Changing a minibinder against an NAD(P)-binding protein

The target is an NAD(P)-binding protein from Agaricomycetes.

Target sequence: MPSYVVTGTNRGLGFEFVKQLSSKPENIVFATVRNPAASKDLFALQTNRKNVHVLEADLTKPTSWKDAAIAVTKVTGGTLDVLINNAAGLALPGPAIDAYGEGQEAKVTSDYVDSFQINVIGTIHATNAFLPLILTASKTNKNFTPKVITLNTGATDVKFFPKTGLETVGPYIVAKAALAAVTAQYASTHYLDNVIFLTISPAFANNNIESASKEGLKEFEKIIAGFKRAAPHWDGVPITVEESISSMLTVFDKLTKEQSGAFISHKGNQEWL

Starting binder sequence: GEDLGKTPEEIEKELEEFLKNEVSEDLFDILFEDVPDFDIDSEDARMDFLDKYFDGDLKALKQHVALLEVADALSN

Predicted starting complex, target first:
Amino acid sequence: MPSYVVTGTNRGLGFEFVKQLSSKPENIVFATVRNPAASKDLFALQTNRKNVHVLEADLTKPTSWKDAAIAVTKVTGGTLDVLINNAAGLALPGPAIDAYGEGQEAKVTSDYVDSFQINVIGTIHATNAFLPLILTASKTNKNFTPKVITLNTGATDVKFFPKTGLETVGPYIVAKAALAAVTAQYASTHYLDNVIFLTISPAFANNNIESASKEGLKEFEKIIAGFKRAAPHWDGVPITVEESISSMLTVFDKLTKEQSGAFISHKGNQEWL
Amino acid sequence: GEDLGKTPEEIEKELEEFLKNEVSEDLFDILFEDVPDFDIDSEDARMDFLDKYFDGDLKALKQHVALLEVADALSN
Repeated sequence: MPSYVVTGTNRGLGFEFVKQLSSKPENIVFATVRNPAASKDLFALQTNRKNVHVLEADLTKPTSWKDAAIAVTKVTGGTLDVLINNAAGLALPGPAIDAYGEGQEAKVTSDYVDSFQINVIGTIHATNAFLPLILTASKTNKNFTPKVITLNTGATDVKFFPKTGLETVGPYIVAKAALAAVTAQYASTHYLDNVIFLTISPAFANNNIESASKEGLKEFEKIIAGFKRAAPHWDGVPITVEESISSMLTVFDKLTKEQSGAFISHKGNQEWL
Repeated sequence: GEDLGKTPEEIEKELEEFLKNEVSEDLFDILFEDVPDFDIDSEDARMDFLDKYFDGDLKALKQHVALLEVADALSN
């Protein structure tokens, strides 16, 4: 019975991961949220699906991940087959990297440090809390290779990103680039263990772009134009959340140990769009 | 900053329309994370929020929301 932890599941990609994974009754799906009381759609799903377990955990609260791992242990007996690190902190909007202005040195520091703390350090805490369960599964499940999957963005690819012209999410992109190195470090540390550590990009998934503000729609037009410039063969149409998750789950099912430490797209390659 | 050529009443009306009609429910929770008892139906609450966090600059608020929408799309 495959067991999954998906982090950050109250909406968007994380919710869709839970929905698709739990549609198979043989799967055991643990869904983490920061605030269970605010997660109505997830609890509605749980009412109809007994294989969904909702846990409270927060990237800013390291001990919350230890408590979540204890909760998983009580259900599985001490194993975990797949960890999907989907939870992320948003970079709060700020100036372009060189446009903070006079006297704003503390704001530069806090924007970049805070994004790093939440996205990089927070993910390390979550991974370390579940890793003993992953490693136990690798030693007991000879017909399955446990996986730690960490969501990222192709926007961190230095051969792709500059042509996009994207200027205002620097703290987030820098943190996500560092997070890819974290995956490589886990893969290196566990090179001799039967565990796969993967960084994956979900492409540009449409999570309700049509309900964006007028200013947001203008920003999305700029992003699409930039991505088309950086990926000339892309048709300019964001994929659906459902398609993104379905594609990524297909990639996960085909992973081999030789791919541990890789950074690949929802297609299983380095074509981000 | 300030919205040039707009009265306080025009700014208040535009702010109410923006928050109620152009900010998605998902982003509402993110935007008001530091104001857990925010009353969207209170003119005083809306204007106090704009003044405290955006120095009364409605354009800055709109740009902030646009960048949240981008960050949310890229992080999910």

All structures and binding outcomes here are predicted by computation, not measured.

1. The first mutant combines D26Y, E69Q and N76F, and ranks about level with the starting binder, which remains the working design. In binder helix 2, Y26 keeps the contact with target R11 and adds a hydrogen bond to it. In helix 4, Q69 still touches target A212 and hydrogen-bonds to S213, but loses the bond to the S213 backbone. The terminal residue 76 trades contact with target L13 for a graze of P202. Small gains and losses may cancel.

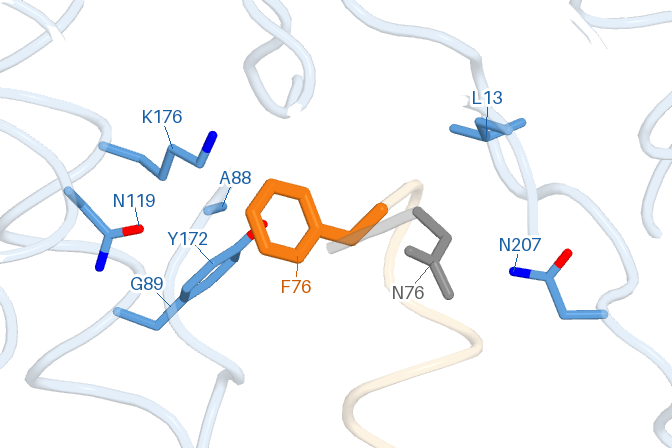
N76F near target L13, Y172 and N207, with the old side chain gray, the new one orange and target residues blue. The close-ups each come from a single predicted structure, whose polar contacts are dashed; some don't hold up in repeat predictions, and the text doesn't count them.

2. With L68Y, V70D and D72E, all in helix 4, the modelled interaction gets weaker. In the working design, L68 rests on target P93, V70 lies against target E219 and I223, and D72 forms a salt bridge with target R11. The mutant cannot be placed reliably. An aspartate beside the acidic E219 is a plausible liability, but the three changes cannot be separated.

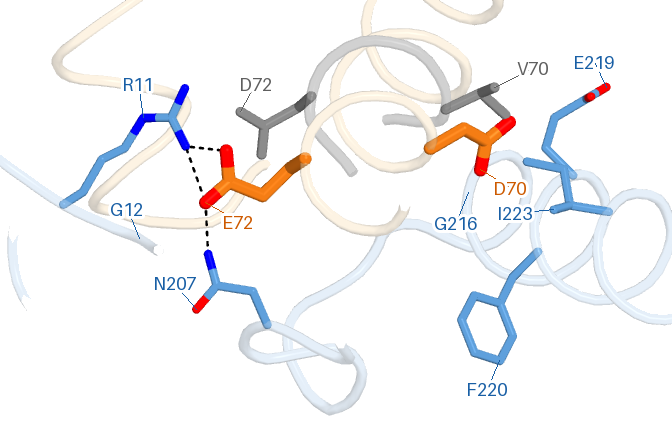
V70D and D72E, with target R11, E219, F220 and I223.

3. I30W, in helix 2, is predicted to be harmless but no better, and is not kept. Tryptophan lies on target L90 as isoleucine did, and binder A73 picks up a contact with target F204. The site seems to accept a larger hydrophobic group without rewarding it.

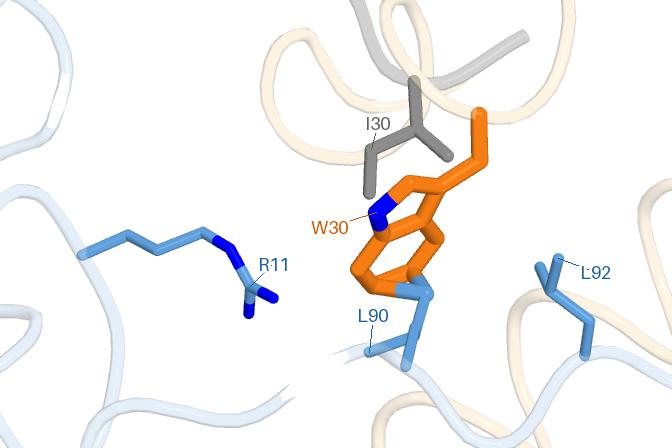
I30W, with target R11, L90 and L92.

4. V70A leaves the ranking about where it was, and valine stays. Alanine has less surface to offer target E219 and I223, so the result suggests that valine's full bulk is not essential. The mutant's position on the target is uncertain, however, and its contacts cannot confirm this.

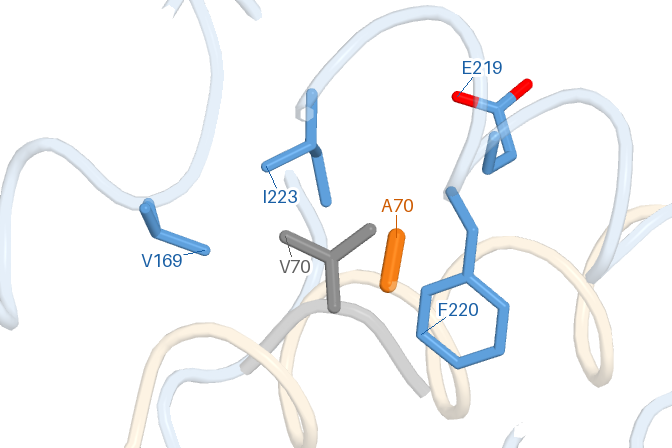
V70A, with target V169, E219, F220 and I223.

5. The mutant carrying L68A, E69F and L74K ranks lower and is set aside. It shortens the leucine on target P93, removes the side chain that hydrogen-bonds to target S213, and puts a charge where L74 met the hydrophobic target V169. Any of these could be costly, and there is no dependable model of the complex to tell them apart.

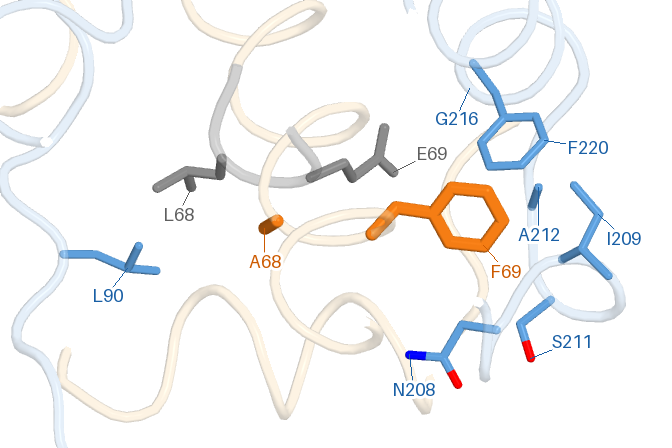
E69F and L68A, with target L90, A212, G216 and F220.

6. S75L, at the end of helix 4, makes no appreciable difference to the prediction, so serine stays. Leucine touches the same target residues, L90 and Y172, and its added hydrophobic bulk finds no new partner.

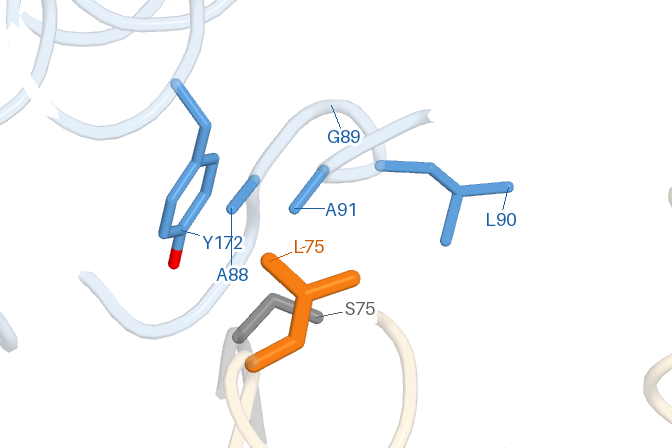
S75L, with target L90, A91 and Y172.

7. With L67W, in helix 4, the modelled interface improves, and this mutant becomes the working design. Leucine touched only target P93, whereas tryptophan also reaches target E219. Aromatic rings often sit well against proline, and the broader coverage may explain the gain.

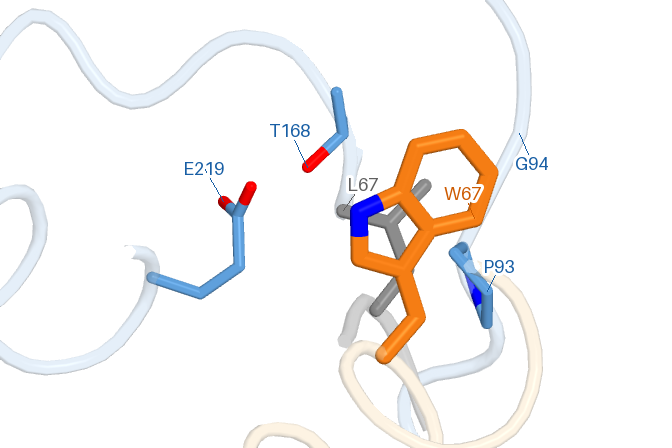
L67W, with target P93, G94 and E219.

8. K62E, E69K and D72M together come out far behind in the prediction and are dropped. Binder K62 only grazed target E215, but E69 hydrogen-bonded to target S213 and D72 paired with target R11. Lysine cannot accept hydrogen bonds as glutamate does, and methionine cannot form a salt bridge. These losses are likely causes, although the mutant has no reliable placement to check them against.

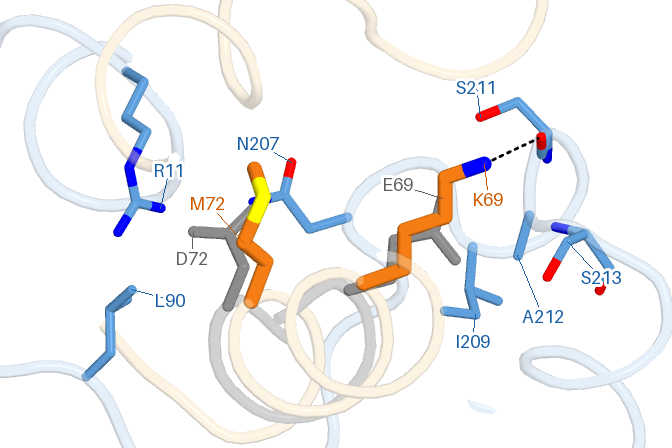
E69K and D72M, with target R11, A212 and S213.

9. The combination of W67A, E69Y and D72W is predicted to be harmful, so the working design stands. It strips away the ring lying on target P93 and E219, and puts bulky aromatics in place of the acids that engaged target S213 and R11. The new contacts are uncertain, and no single change can take the blame.

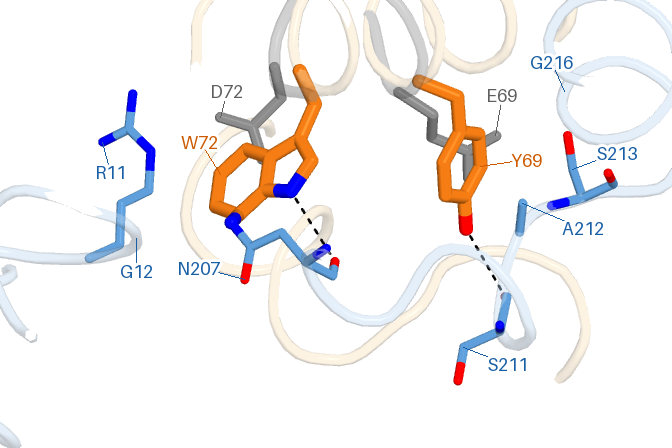
E69Y and D72W, with target R11, A212 and S213.

10. A71E, in helix 4, weakens the modelled interaction and is not kept. Binder A71 sits against A91 in a target loop. No trustworthy arrangement emerges for the mutant, but a long, charged side chain probably fits poorly where a methyl group lay close to the target.

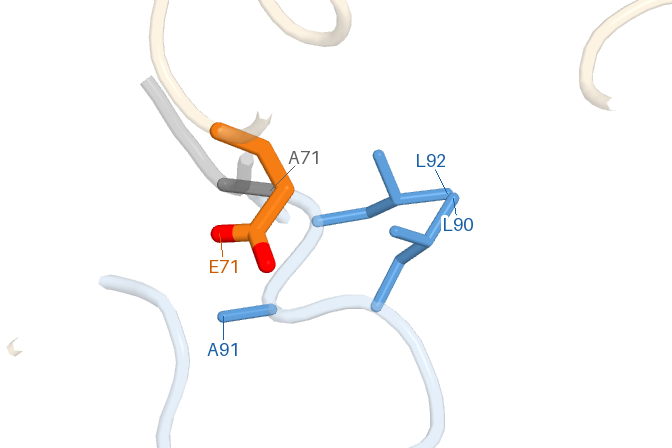
A71E, with target L90, A91 and L92.

11. The mutant with D37N, Y53F and W67N ranks far higher, and all three changes enter the working design. Position 37, in a loop, and position 53, in helix 3, make no lasting target contact before or after. N67 keeps the contact with target P93 and gives up E219, while binder N76 gains a hydrogen bond to target Y172. These contacts do not readily explain so large a gain, and none of the changes is tested alone. A large ring at 67 is evidently not required in this combination.

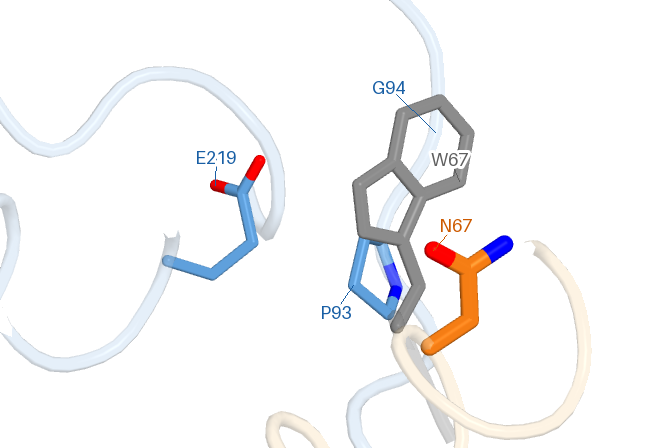
W67N, with target P93, G94 and E219.

12. V65Y, in helix 4, comes out ahead in the prediction and is carried forward. Valine hardly reached target S213, whereas the longer tyrosine settles against it. This added packing, on a residue already held by binder E69, probably outweighs the loss of a contact between binder A71 and target L92.

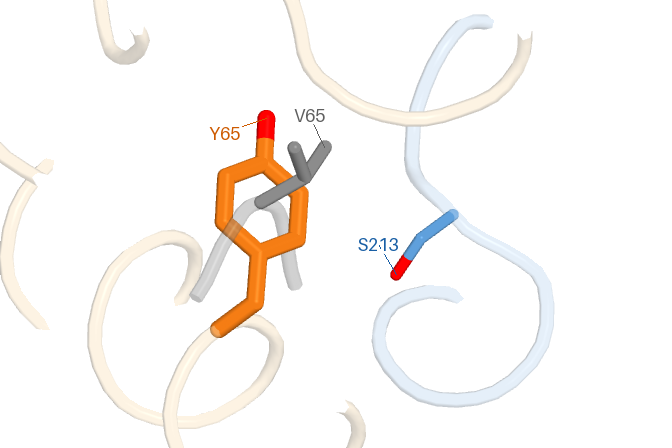
V65Y, with target S213.

13. With E69Y alone, the modelled interface deteriorates sharply, and glutamate stays. E69 lay against target A212, S213 and F220, with hydrogen bonds to both the side chain and backbone of S213. Tyrosine keeps A212 and F220 but leaves S213, touching target G216 and N208 and bonding to the N208 backbone. Elsewhere, binder L74 gains target I223, but binder E22 loses its bond to the target K214 backbone, and binder D26 and A73 lose target R11 and F220, respectively. The ring appears to shift the binder, and the new contacts do not compensate.

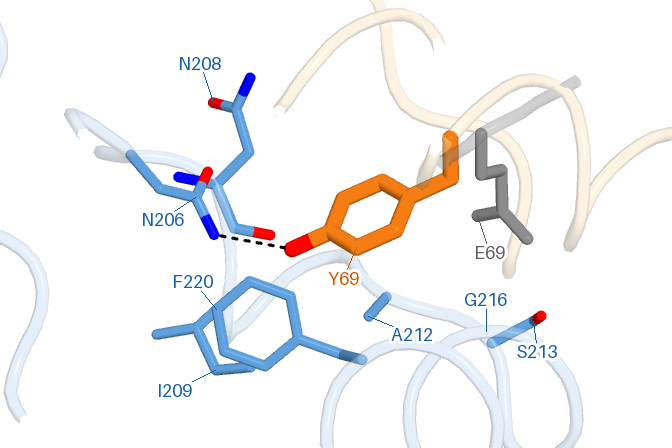
E69Y, with target N208, A212, S213, G216 and F220.

14. Q63K, E69W and V70F make the modelled interaction much weaker and are discarded. Binder Q63 hydrogen-bonded to target E219, E69 held target S213, and V70 nestled among target E219, F220 and I223. Where the mutant sits is unclear. Another aromatic at 69 could be enough to explain the drop, given mutant 13, though crowding at 70 or the change at 63 may contribute.

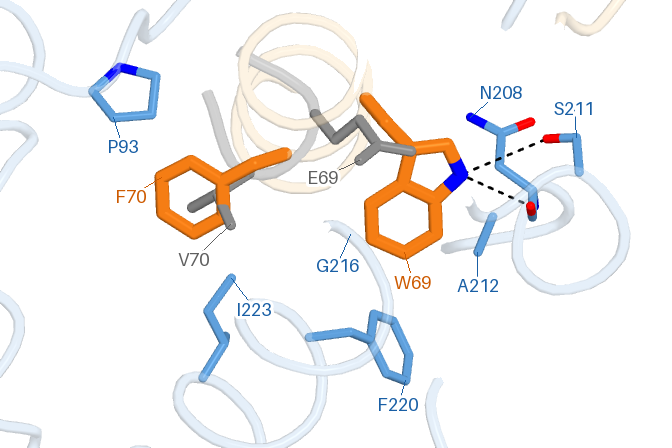
E69W and V70F, with target A212, G216, F220 and I223.

15. S75T is predicted to be neutral and is not adopted. Serine touches target Y172 and makes a backbone hydrogen bond to it. Threonine keeps the contact without that bond, while touching target L90 and bonding to the backbone of target A91. The exchange appears to be roughly even.

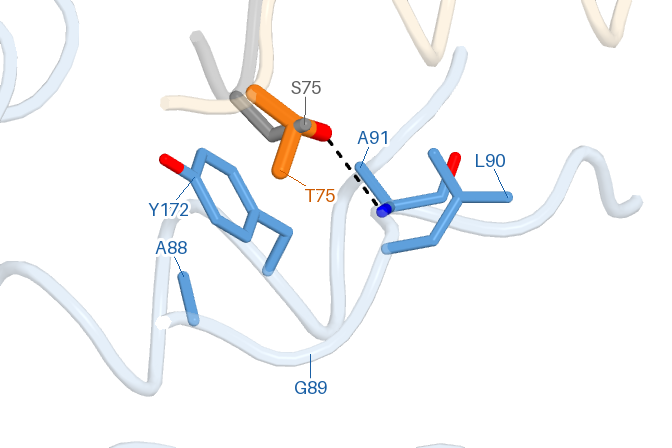
S75T, with target L90, A91 and Y172.

The best design overall is mutant 12, which differs from the start by D37N, Y53F, V65Y and L67N. It ranks far higher than the starting binder, and its interface is predicted with confidence.

Final binder sequence: GEDLGKTPEEIEKELEEFLKNEVSEDLFDILFEDVPNFDIDSEDARMDFLDKFFDGDLKALKQHYANLEVADALSN

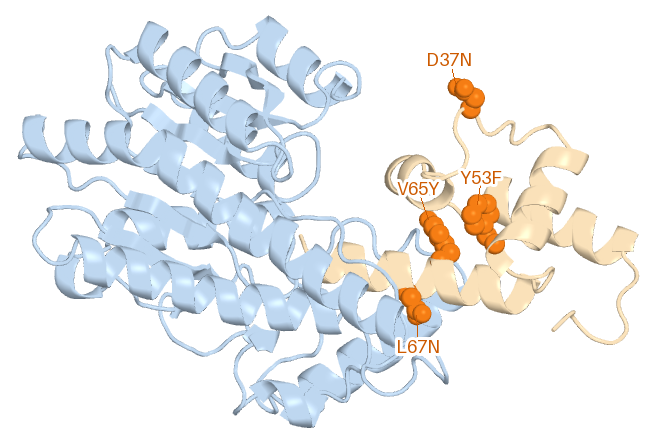
The final complex, with the target pale blue, the binder pale orange and the side chains that differ from the start as orange spheres.

The predictions favor an interface carried by binder helix 4, supported by E22, D26 and I30. The clearest preference is at 69, for a side chain that hydrogen-bonds to target S213: glutamate, with glutamine tolerated in one combination. Tyrosine at 65 is favored against the same serine, and a small residue at 71 against target A91. The best design also keeps an acid at 72 for target R11, and hydrophobic side chains at 68 for target P93, at 70 for target F220 and I223, and at 74 for target L166, V169, F204 and F227. Support for keeping these comes only from combined changes, and alanine is tolerated at 70. At 67, beside target P93, tryptophan ranks above leucine, but the best result has asparagine together with N37 and F53.

Extra bulk at 30 or 75 brings no predicted benefit. The predictions argue directly against tyrosine at 69 and glutamate at 71. Less directly, they disfavor other aromatics or lysine at 69, aspartate or phenylalanine at 70, lysine at 74, and replacing D72.